User: How can a nanobody grip a surface where greasy helical side chains lie right beside charged ones? The target is a DNA methylase from Lachnospiraceae.

Target sequence: MRKYKLISALAEETAKEVVRNEESWRRYLNTASRLYKYPFKEQLLIYAQRPDATACASIEIWNEKMHCWVNKGAKGIALIDEDSFSGLKYVFDISDVHKARKIGQFPNLWEMREEHMEAVISRLEKTYGDTDREAGFVGRIREIAGRIAEDCYKELTVLRTISQSITRCRLQP

Starting nanobody: QVQLQESGGGLVQPGGSLRLSCAASGSTEGLLIRGWYRQPPGKQREWVATILFRGSTLYADSVKGRFAISRDNAKNTVYLQMNDLKPEDTAVYYCNAGLVDDESWGQGTQVTVSS

In silico complex, binder last:
């Protein structure tokens, strides 16, 4: 079996786990909001392999653009890359690299905060209907997820839709 | 680092059954995948079965319906139940465990299916 099929199955398993309950949703959204620059499938795979990740990049990007070196013995995070021979590419979290002495720079990190949460909900409500304001962010996301699951196929569609809304809110200052 | 030890191999007649075990020790937390591979005589190592972190199982087409992978988390052990064994199942069976790009391997256990 190629590792590509293993990674695809891991993504499917993880999507099923994330939508299982509110606590699983919260853990996923905490990771995904930190990874807003990555496509949904990459966010999901990073979460599955390193839920505490904060910023990931290829070794080439760490070396050439950030002037950082991957620590000896660090373990890569496998992502789908349909254009490569193996079907996979590897990224490393910021916790697995160190700066070059004089010129290394770490990327700026962004986190979704309370002031961003209403914007995310408002975008989703335009498409999927109003939510109970007293349910809080996670409860309102769960209401919307339930509506999406009724309309289309479950786990990946739900997570993709919510991740896209997070990304759009980050890009709308 | 994870250390893996296979057991349960042996000689069996066609149609017979064996259960392989793969005990893990050392740094066993956070293992994402556990799997079985085999190397038939004179051939390259080939994938047999995988169990993922949350219990999903995957099988090679050649063993579907005959082999079953399972695990016991309390013992850090993964099993391969092999039923309806055939001469073409003769191989050294290796277990693996770890992350996608950093896997530990056992030394292997011989399975021979012969009259």
């Amino acid at each position: 079996m190629r590792k590509y099929k293993l990674i695809s199955a891991l993504a499917e398993e993880t999507a099923k786990e994330v939508v299982r309950n509110e606590e699983s949703w919260r853990r996923y959204l905490n990771t995904a909001s930190r990874l807003y620059k990555y496509p949904f499938k990459e966010q999901l795979l990073i979460y599955a392999q390193r839920p505490d990740a904060t910023a990931c990049a290829s070794i080439e990007i760490w070396n050439e653009k950030m002037h950082c070196w991957v620590n000896k013995g660090a373990k890569g995070i496998a992502l789908i890359d349909e254009d490569s021979f193996s079907g996979l590419k590897y990224v490393f979290d910021i916790s697995d690299v160190h700066k070059a002495r004089k010129i290394g720079q770490f990327p700026n990190l962004w986190e979704m905060r309370e002031e961003h949460m209403e914007a995310v909900i408002s975008r989703l409500e335009k498409t999927y209907g109003d939510t109970d304001r007293e349910a809080g962010f996670v409860g309102r996301i769960r209401e919307i997820a339930g509506r999406i699951a009724e309309d289309c196929y479950k786990e990946l569609t739900v997570l993709r839709t919510i991740s896209q809304s997070i990304t759009r809110c980050r890009l709308q200052p | 680092q994870v250390q893996l030890q296979e057991s349960g191999g042996g000689l069996v007649q066609p149609g017979g059954s064996l259960r392989l075990s793969c005990a893990a020790s050392g740094s066993t937390e956070g293992l994402l995948i556990r799997g079985w591979y085999r190397q038939p005589p004179g051939k390259q190592r080939e994938w047999v079965a995988t169990i993922l972190f949350r219990g999903s199982t995957l099988y090679a087409d050649s063993v579907k319906g005959r082999f079953a992978i399972s695990r016991d988390n309390a013992k850090n052990t993964v099993y391969l139940q092999m039923n309806d064994l055939k001469p073409e199942d003769t191989a050294v069976y290796y277990c693996n465990a770890g992350l996608v790009d950093d896997e530990s391997w056992g030394q292997g256990t011989q399975v021979t299916v012969s009259s």

Expert: It has to cover the nonpolar patches while giving buried polar groups partners to replace water. Here the binder's CDR1 meets target L6 and Q49, CDR2 follows the helix from L6 to E17, and CDR3 reaches K3, I7, K75, A78 and Y90. Numbering is sequential along each chain, not an antibody scheme. All structures and binding changes are computed, and none is confirmed by measurement.

User: Does L52->N in the binder's CDR2 reduce predicted affinity?

Expert: Yes, sharply. The leucine lies against target L6, A9 and E13, whereas the asparagine variant has no reliable docking position. A polar amide is probably a poor cover for that largely nonpolar helix face.

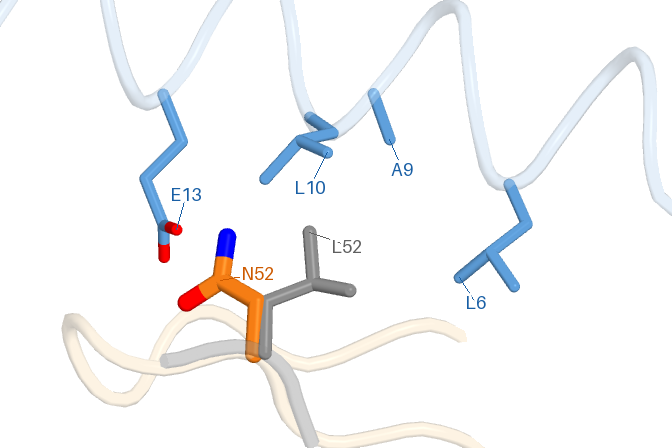
L52->N, overlaid on the earlier pose near target L6, A9, L10 and E13, with the old side chain gray, the new one orange and target residues blue. Only one of the repeated predictions is pictured each time, with dashes for its possible hydrogen bonds; the text counts only contacts that most of the models share.

User: Does L32->Q/I33->L in CDR1 leave binding unchanged?

Expert: No, predicted binding goes down. Binder L32 touches target Q49 and I33 touches target L6, but the variant's placement is uncertain. Either the added polarity or the shifted branching could be responsible. The starting design stays.

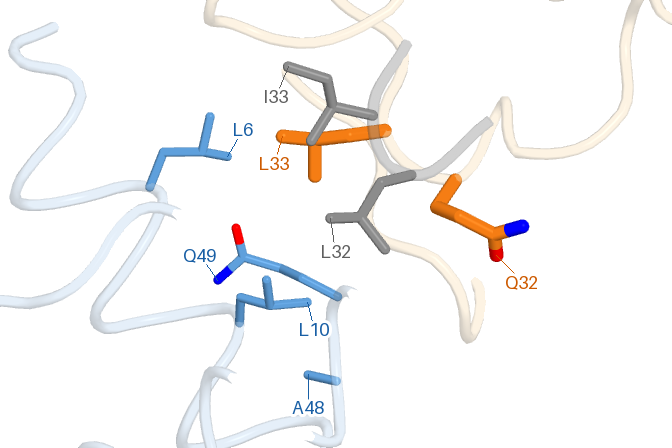
L32->Q/I33->L, overlaid on the earlier pose near target L6, L10, A48 and Q49.

User: Briefly: F53->K in CDR2 and binding?

Expert: It improves predicted binding and joins the best design so far. Both side chains only graze target E13, so local contacts don't explain the gain, though lysine may suit the acidic surroundings. Elsewhere, binder D101 gains a salt bridge to target K3 and a hydrogen bond to Y90. Binder L99 leaves target K75, and V100 loses its backbone hydrogen bond to target K3.

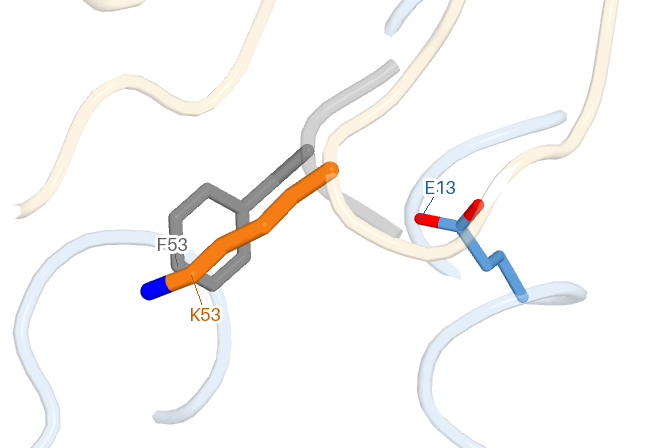
F53->K beside target E13.

User: Rate L32->T: helps, hurts, or neutral?

Expert: It hurts badly in the prediction. Leucine's contact with target Q49 gives way to an uncertain binding arrangement. Threonine is shorter and carries a hydroxyl, so it may supply too little nonpolar surface.

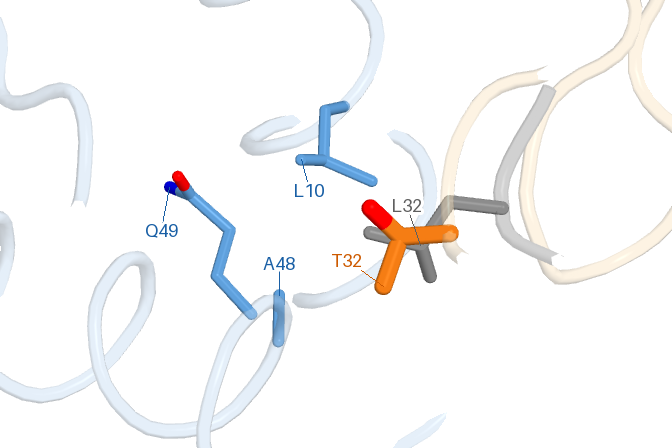
L32->T with target L10, A48 and Q49.

User: Does the larger L32->W reduce affinity?

Expert: Yes, a steep drop is predicted, with no dependable pose. Tryptophan offers plenty of nonpolar surface, but its rigid rings may not fit the space leucine occupies beside target Q49.

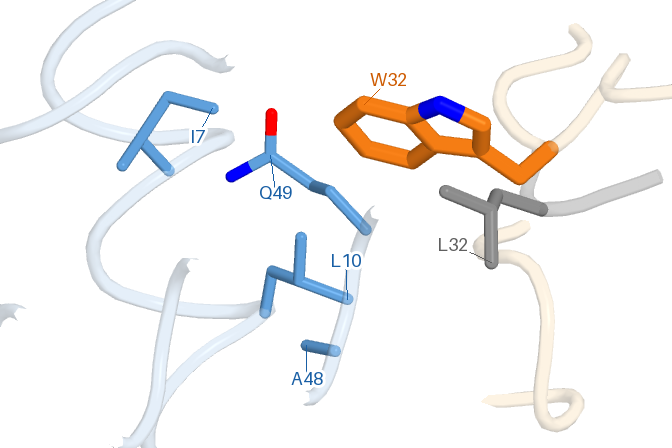
L32->W with target I7, L10, A48 and Q49.

User: Does L58->V/D101->F leave binding unchanged?

Expert: No, computed binding falls a long way, and the docking becomes unclear. Binder L58 in CDR2 covers target L6 and A9, while D101 in CDR3 bonds with target K3 and Y90. Valine has less reach and phenylalanine cannot make those polar bonds, but their effects can't be separated.

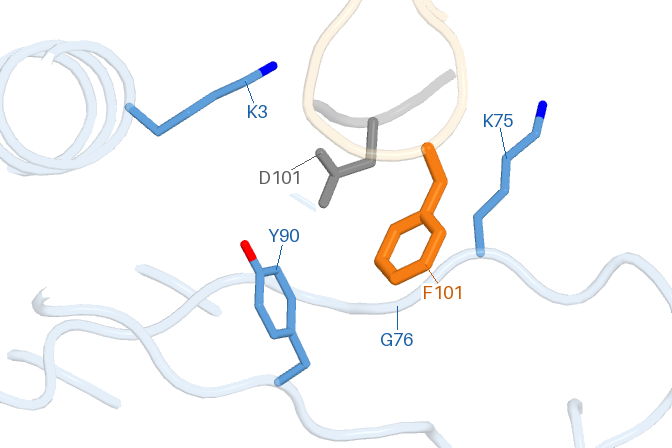
D101->F with target K3, K75, G76 and Y90.

User: Briefly: S56->R/V100->S and binding?

Expert: The pair severely impairs predicted binding. Binder S56 in CDR2 hydrogen-bonds to target E13 through both backbone and side chain, and V100 in CDR3 rests against target L6 and I7. The variant finds no convincing pose. Arginine might crowd the glutamate despite its complementary charge, or serine might leave the greasy patch poorly covered.

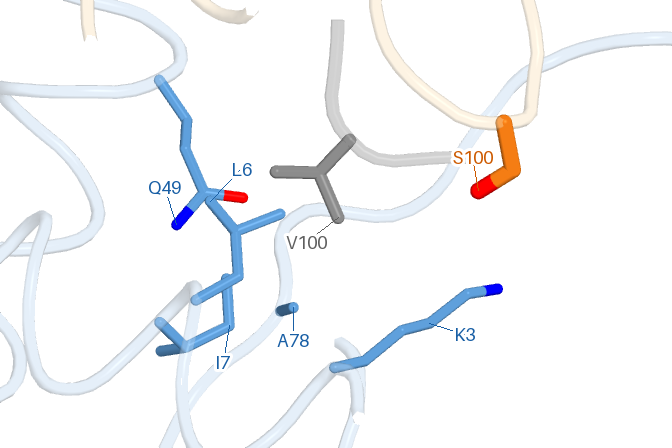
V100->S, overlaid on the earlier pose near target K3, L6, I7, Q49 and A78.

User: Rate L32->Y: helps, hurts, or neutral?

Expert: It is predicted to hurt greatly. Tyrosine could in principle hydrogen-bond to target Q49, which leucine merely touches, yet no trustworthy complex emerges. As with tryptophan, a flat ring seems the wrong shape.

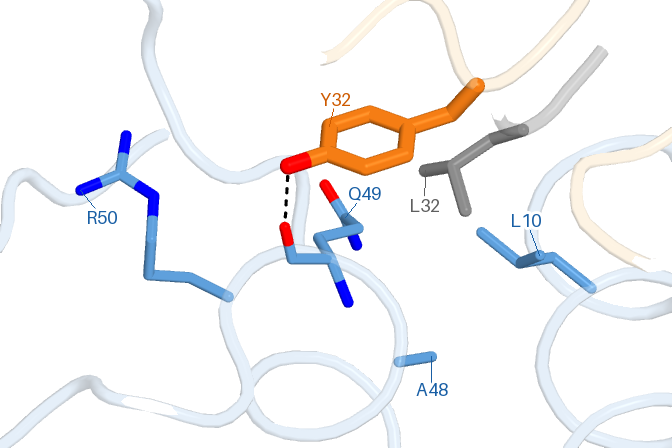
L32->Y with target L10, A48, Q49 and R50.

User: Does L32->H, with its smaller ring, reduce affinity?

Expert: Yes, modelled affinity drops heavily, and no well-defined arrangement replaces leucine's contact with target Q49. Histidine is both polar and flat, so the pattern suggests a preference for a medium-sized aliphatic side chain.

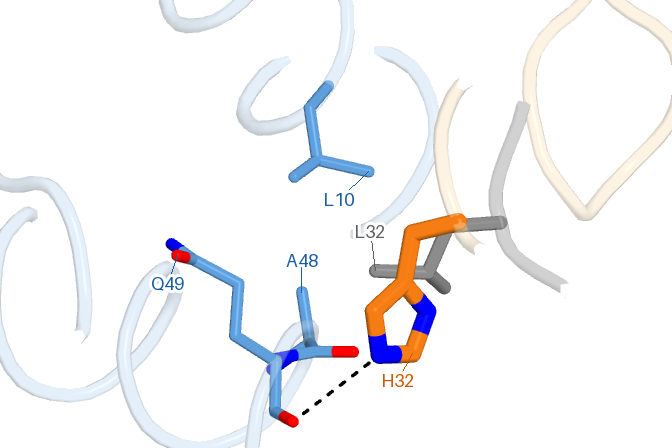
L32->H with target L10, A48 and Q49.

User: Does R54->E/L58->D in CDR2 leave binding unchanged?

Expert: No, predicted binding plunges and the pose is unresolved. Binder R54 contacts target E13 and forms a salt bridge with E17, although it sits near the like-charged target R27. Glutamate there would face two acids, while aspartate at binder position 58 would put charge against target L6 and A9. Either could be costly, and the best design so far still carries only F53->K.

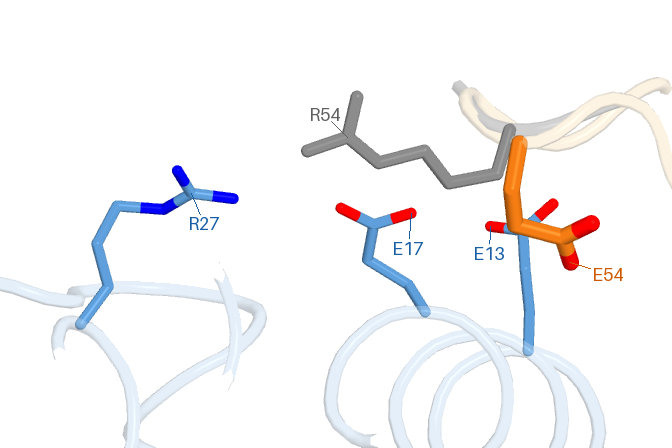
R54->E, overlaid on the earlier pose near target E13, E17 and R27.

User: Briefly: I33->F in CDR1 and binding?

Expert: It improves computed binding and is carried forward. Phenylalanine meets target L6 just as isoleucine does, perhaps covering it more fully. Binder V100 also regains its backbone hydrogen bond to target K3 and settles against K3 and A78, so some benefit may come from how CDR3 sits.

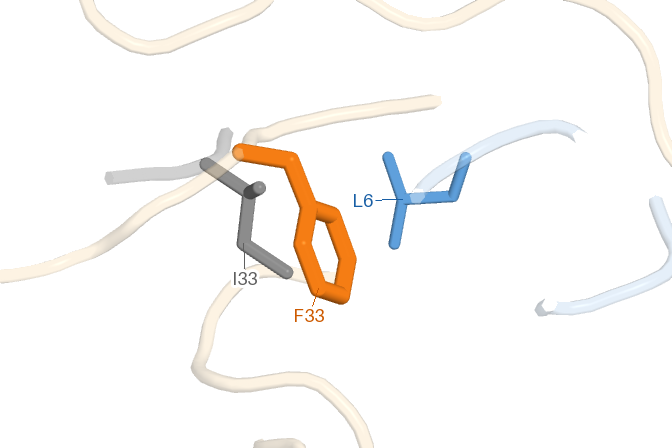
I33->F beside target L6.

User: Rate S56->H/D101->M: helps, hurts, or neutral?

Expert: It hurts predicted binding, so neither is kept. Histidine retains the backbone hydrogen bond and contact with target E13 but loses serine's side-chain bond. Methionine keeps aspartate's contact with target Y90 and adds G76. That extra contact isn't enough, though which substitution causes the decline is unclear.

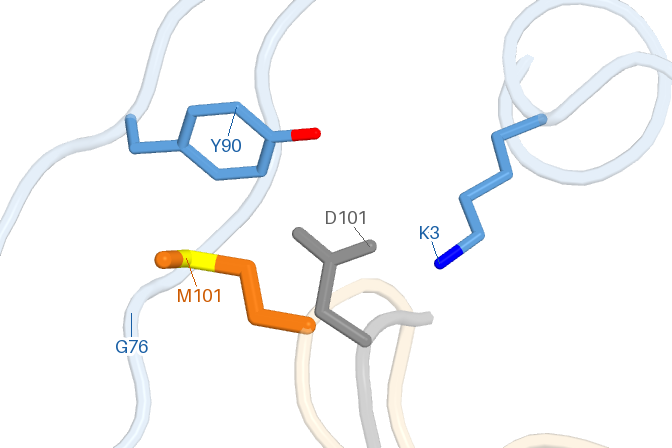
D101->M with target K3, G76 and Y90.

User: Does E103->Q in CDR3 reduce affinity?

Expert: No, predicted affinity stays about the same, and glutamate is retained. Its salt bridge with target K3 disappears, glutamine finds no lasting partner, and binder V100 loses its backbone bond to that lysine. The salt bridge may be worth little because water competes for both charges.

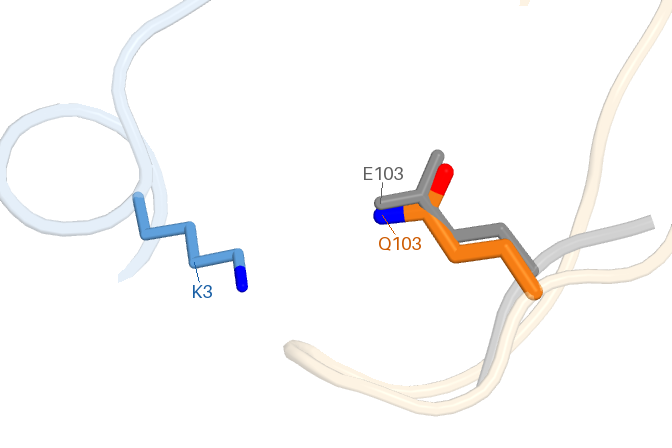
E103->Q beside target K3.

User: Does L99->K in CDR3 leave binding unchanged?

Expert: Yes, essentially unchanged in the prediction, so it isn't adopted. Neither side chain holds a persistent target contact, which probably explains the tolerance. The binder loses V100's backbone bond to target K3 and D102's salt bridge to target K75, apparently at little cost.

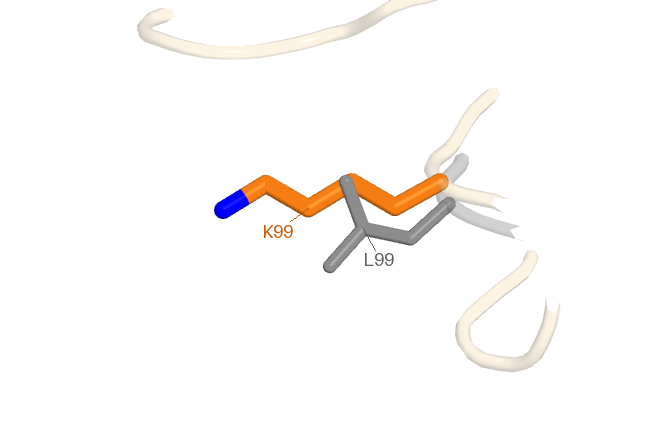
L99->K, with no target residue close enough to be drawn.

User: Briefly: L32->I/S56->A and binding?

Expert: No appreciable effect is predicted, and the best design so far stands. Isoleucine touches target L10 in place of Q49, and its tolerance fits the aliphatic preference. Alanine gives up the hydroxyl's bond to target E13 but keeps the backbone bond, while binder K53 gains a hydrogen bond to the backbone of target A48. The hydroxyl looks dispensable, although compensation is possible.

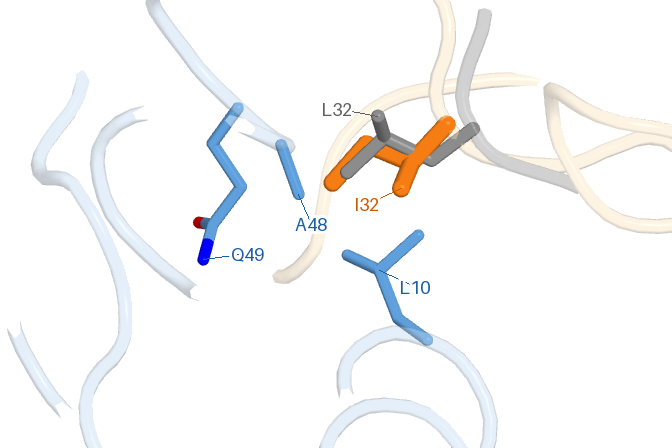
L32->I with target L10, A48 and Q49.

User: Rate S56->N/D101->W: helps, hurts, or neutral?

Expert: It hurts considerably in the model, leaving no credible pose. Binder S56 hydrogen-bonds to target E13 and D101 lies against target Y90, and both replacements are bulkier. Crowding at either spot is plausible, but the blame can't be assigned.

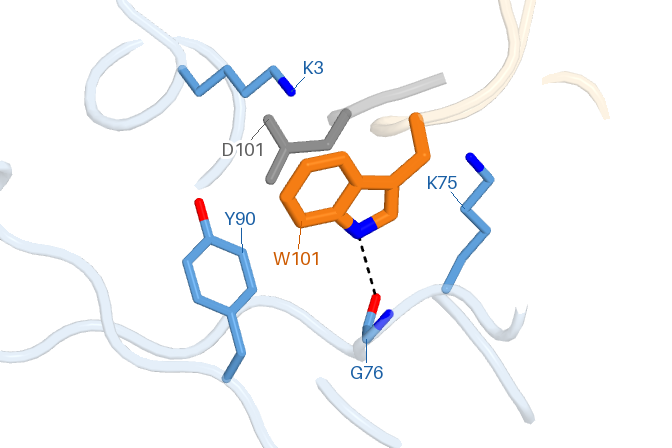
D101->W with target K3, K75, G76 and Y90.

User: Does R54->F/T57->L in CDR2 reduce affinity?

Expert: No, it raises predicted affinity, and both are kept. By this stage binder R54 touches target E13 and E17 without a salt bridge. Phenylalanine preserves those contacts and the backbone bond to E13, and adds target T14. Binder K53 gains a backbone bond to target E13 and a hydrogen bond to the backbone of A48. Neither threonine nor leucine at binder position 57 has a stable target contact. The ring may cover the helix better, but neither substitution is tested alone.

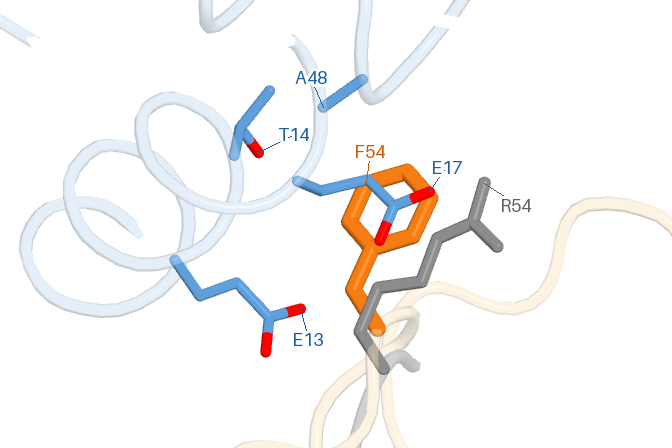
R54->F with target E13, T14, E17 and A48.

User: Which design comes out best overall?

Expert: The one combining I33->F/F53->K/R54->F/T57->L. It is predicted to bind far better than the start, with a confidently modelled interface.

Final sequence: QVQLQESGGGLVQPGGSLRLSCAASGSTEGLLFRGWYRQPPGKQREWVATILKFGSLLYADSVKGRFAISRDNAKNTVYLQMNDLKPEDTAVYYCNAGLVDDESWGQGTQVTVSS

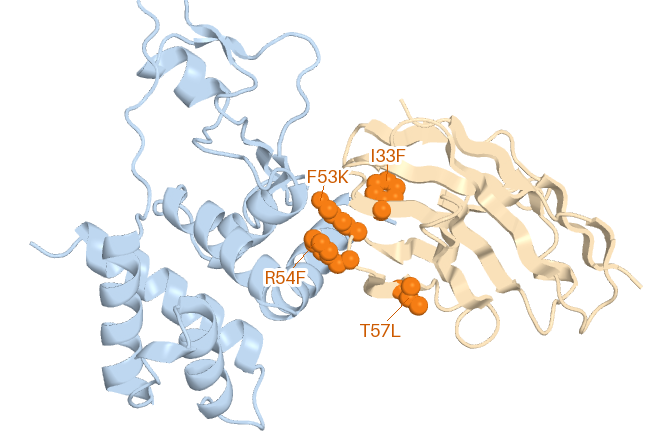
The whole final complex, with the target pale blue, the binder pale orange and side chains that differ from the start as orange spheres.

User: So what does this target want from a binder?

Expert: The predictions favor nonpolar cover along the target's first helix. On the binder, that means leucine or perhaps isoleucine at 32 near target L10 and Q49, phenylalanine at 33 against target L6, and leucine at 52 over target A9 and E13. Binder L58 and V100, which end up against target M1 and I7 respectively, also look worth keeping, though they change only in paired substitutions.

They also favor a CDR2 loop whose backbone, from 53 to 56, hydrogen-bonds to target E13. Lysine suits binder position 53, phenylalanine at 54 does well alongside leucine at 57, and a small residue seems safest at 56. In CDR3, aspartate at 101 against target Y90 is the cautious choice, while the salt bridges from binder D102 and E103 appear to matter little.

The predictions argue against rings or polar side chains at binder position 32 and asparagine at 52. With less certainty, since the evidence comes from pairs, they also disfavor acids at 54 and 58, serine at 100, and added bulk at 56 and 101.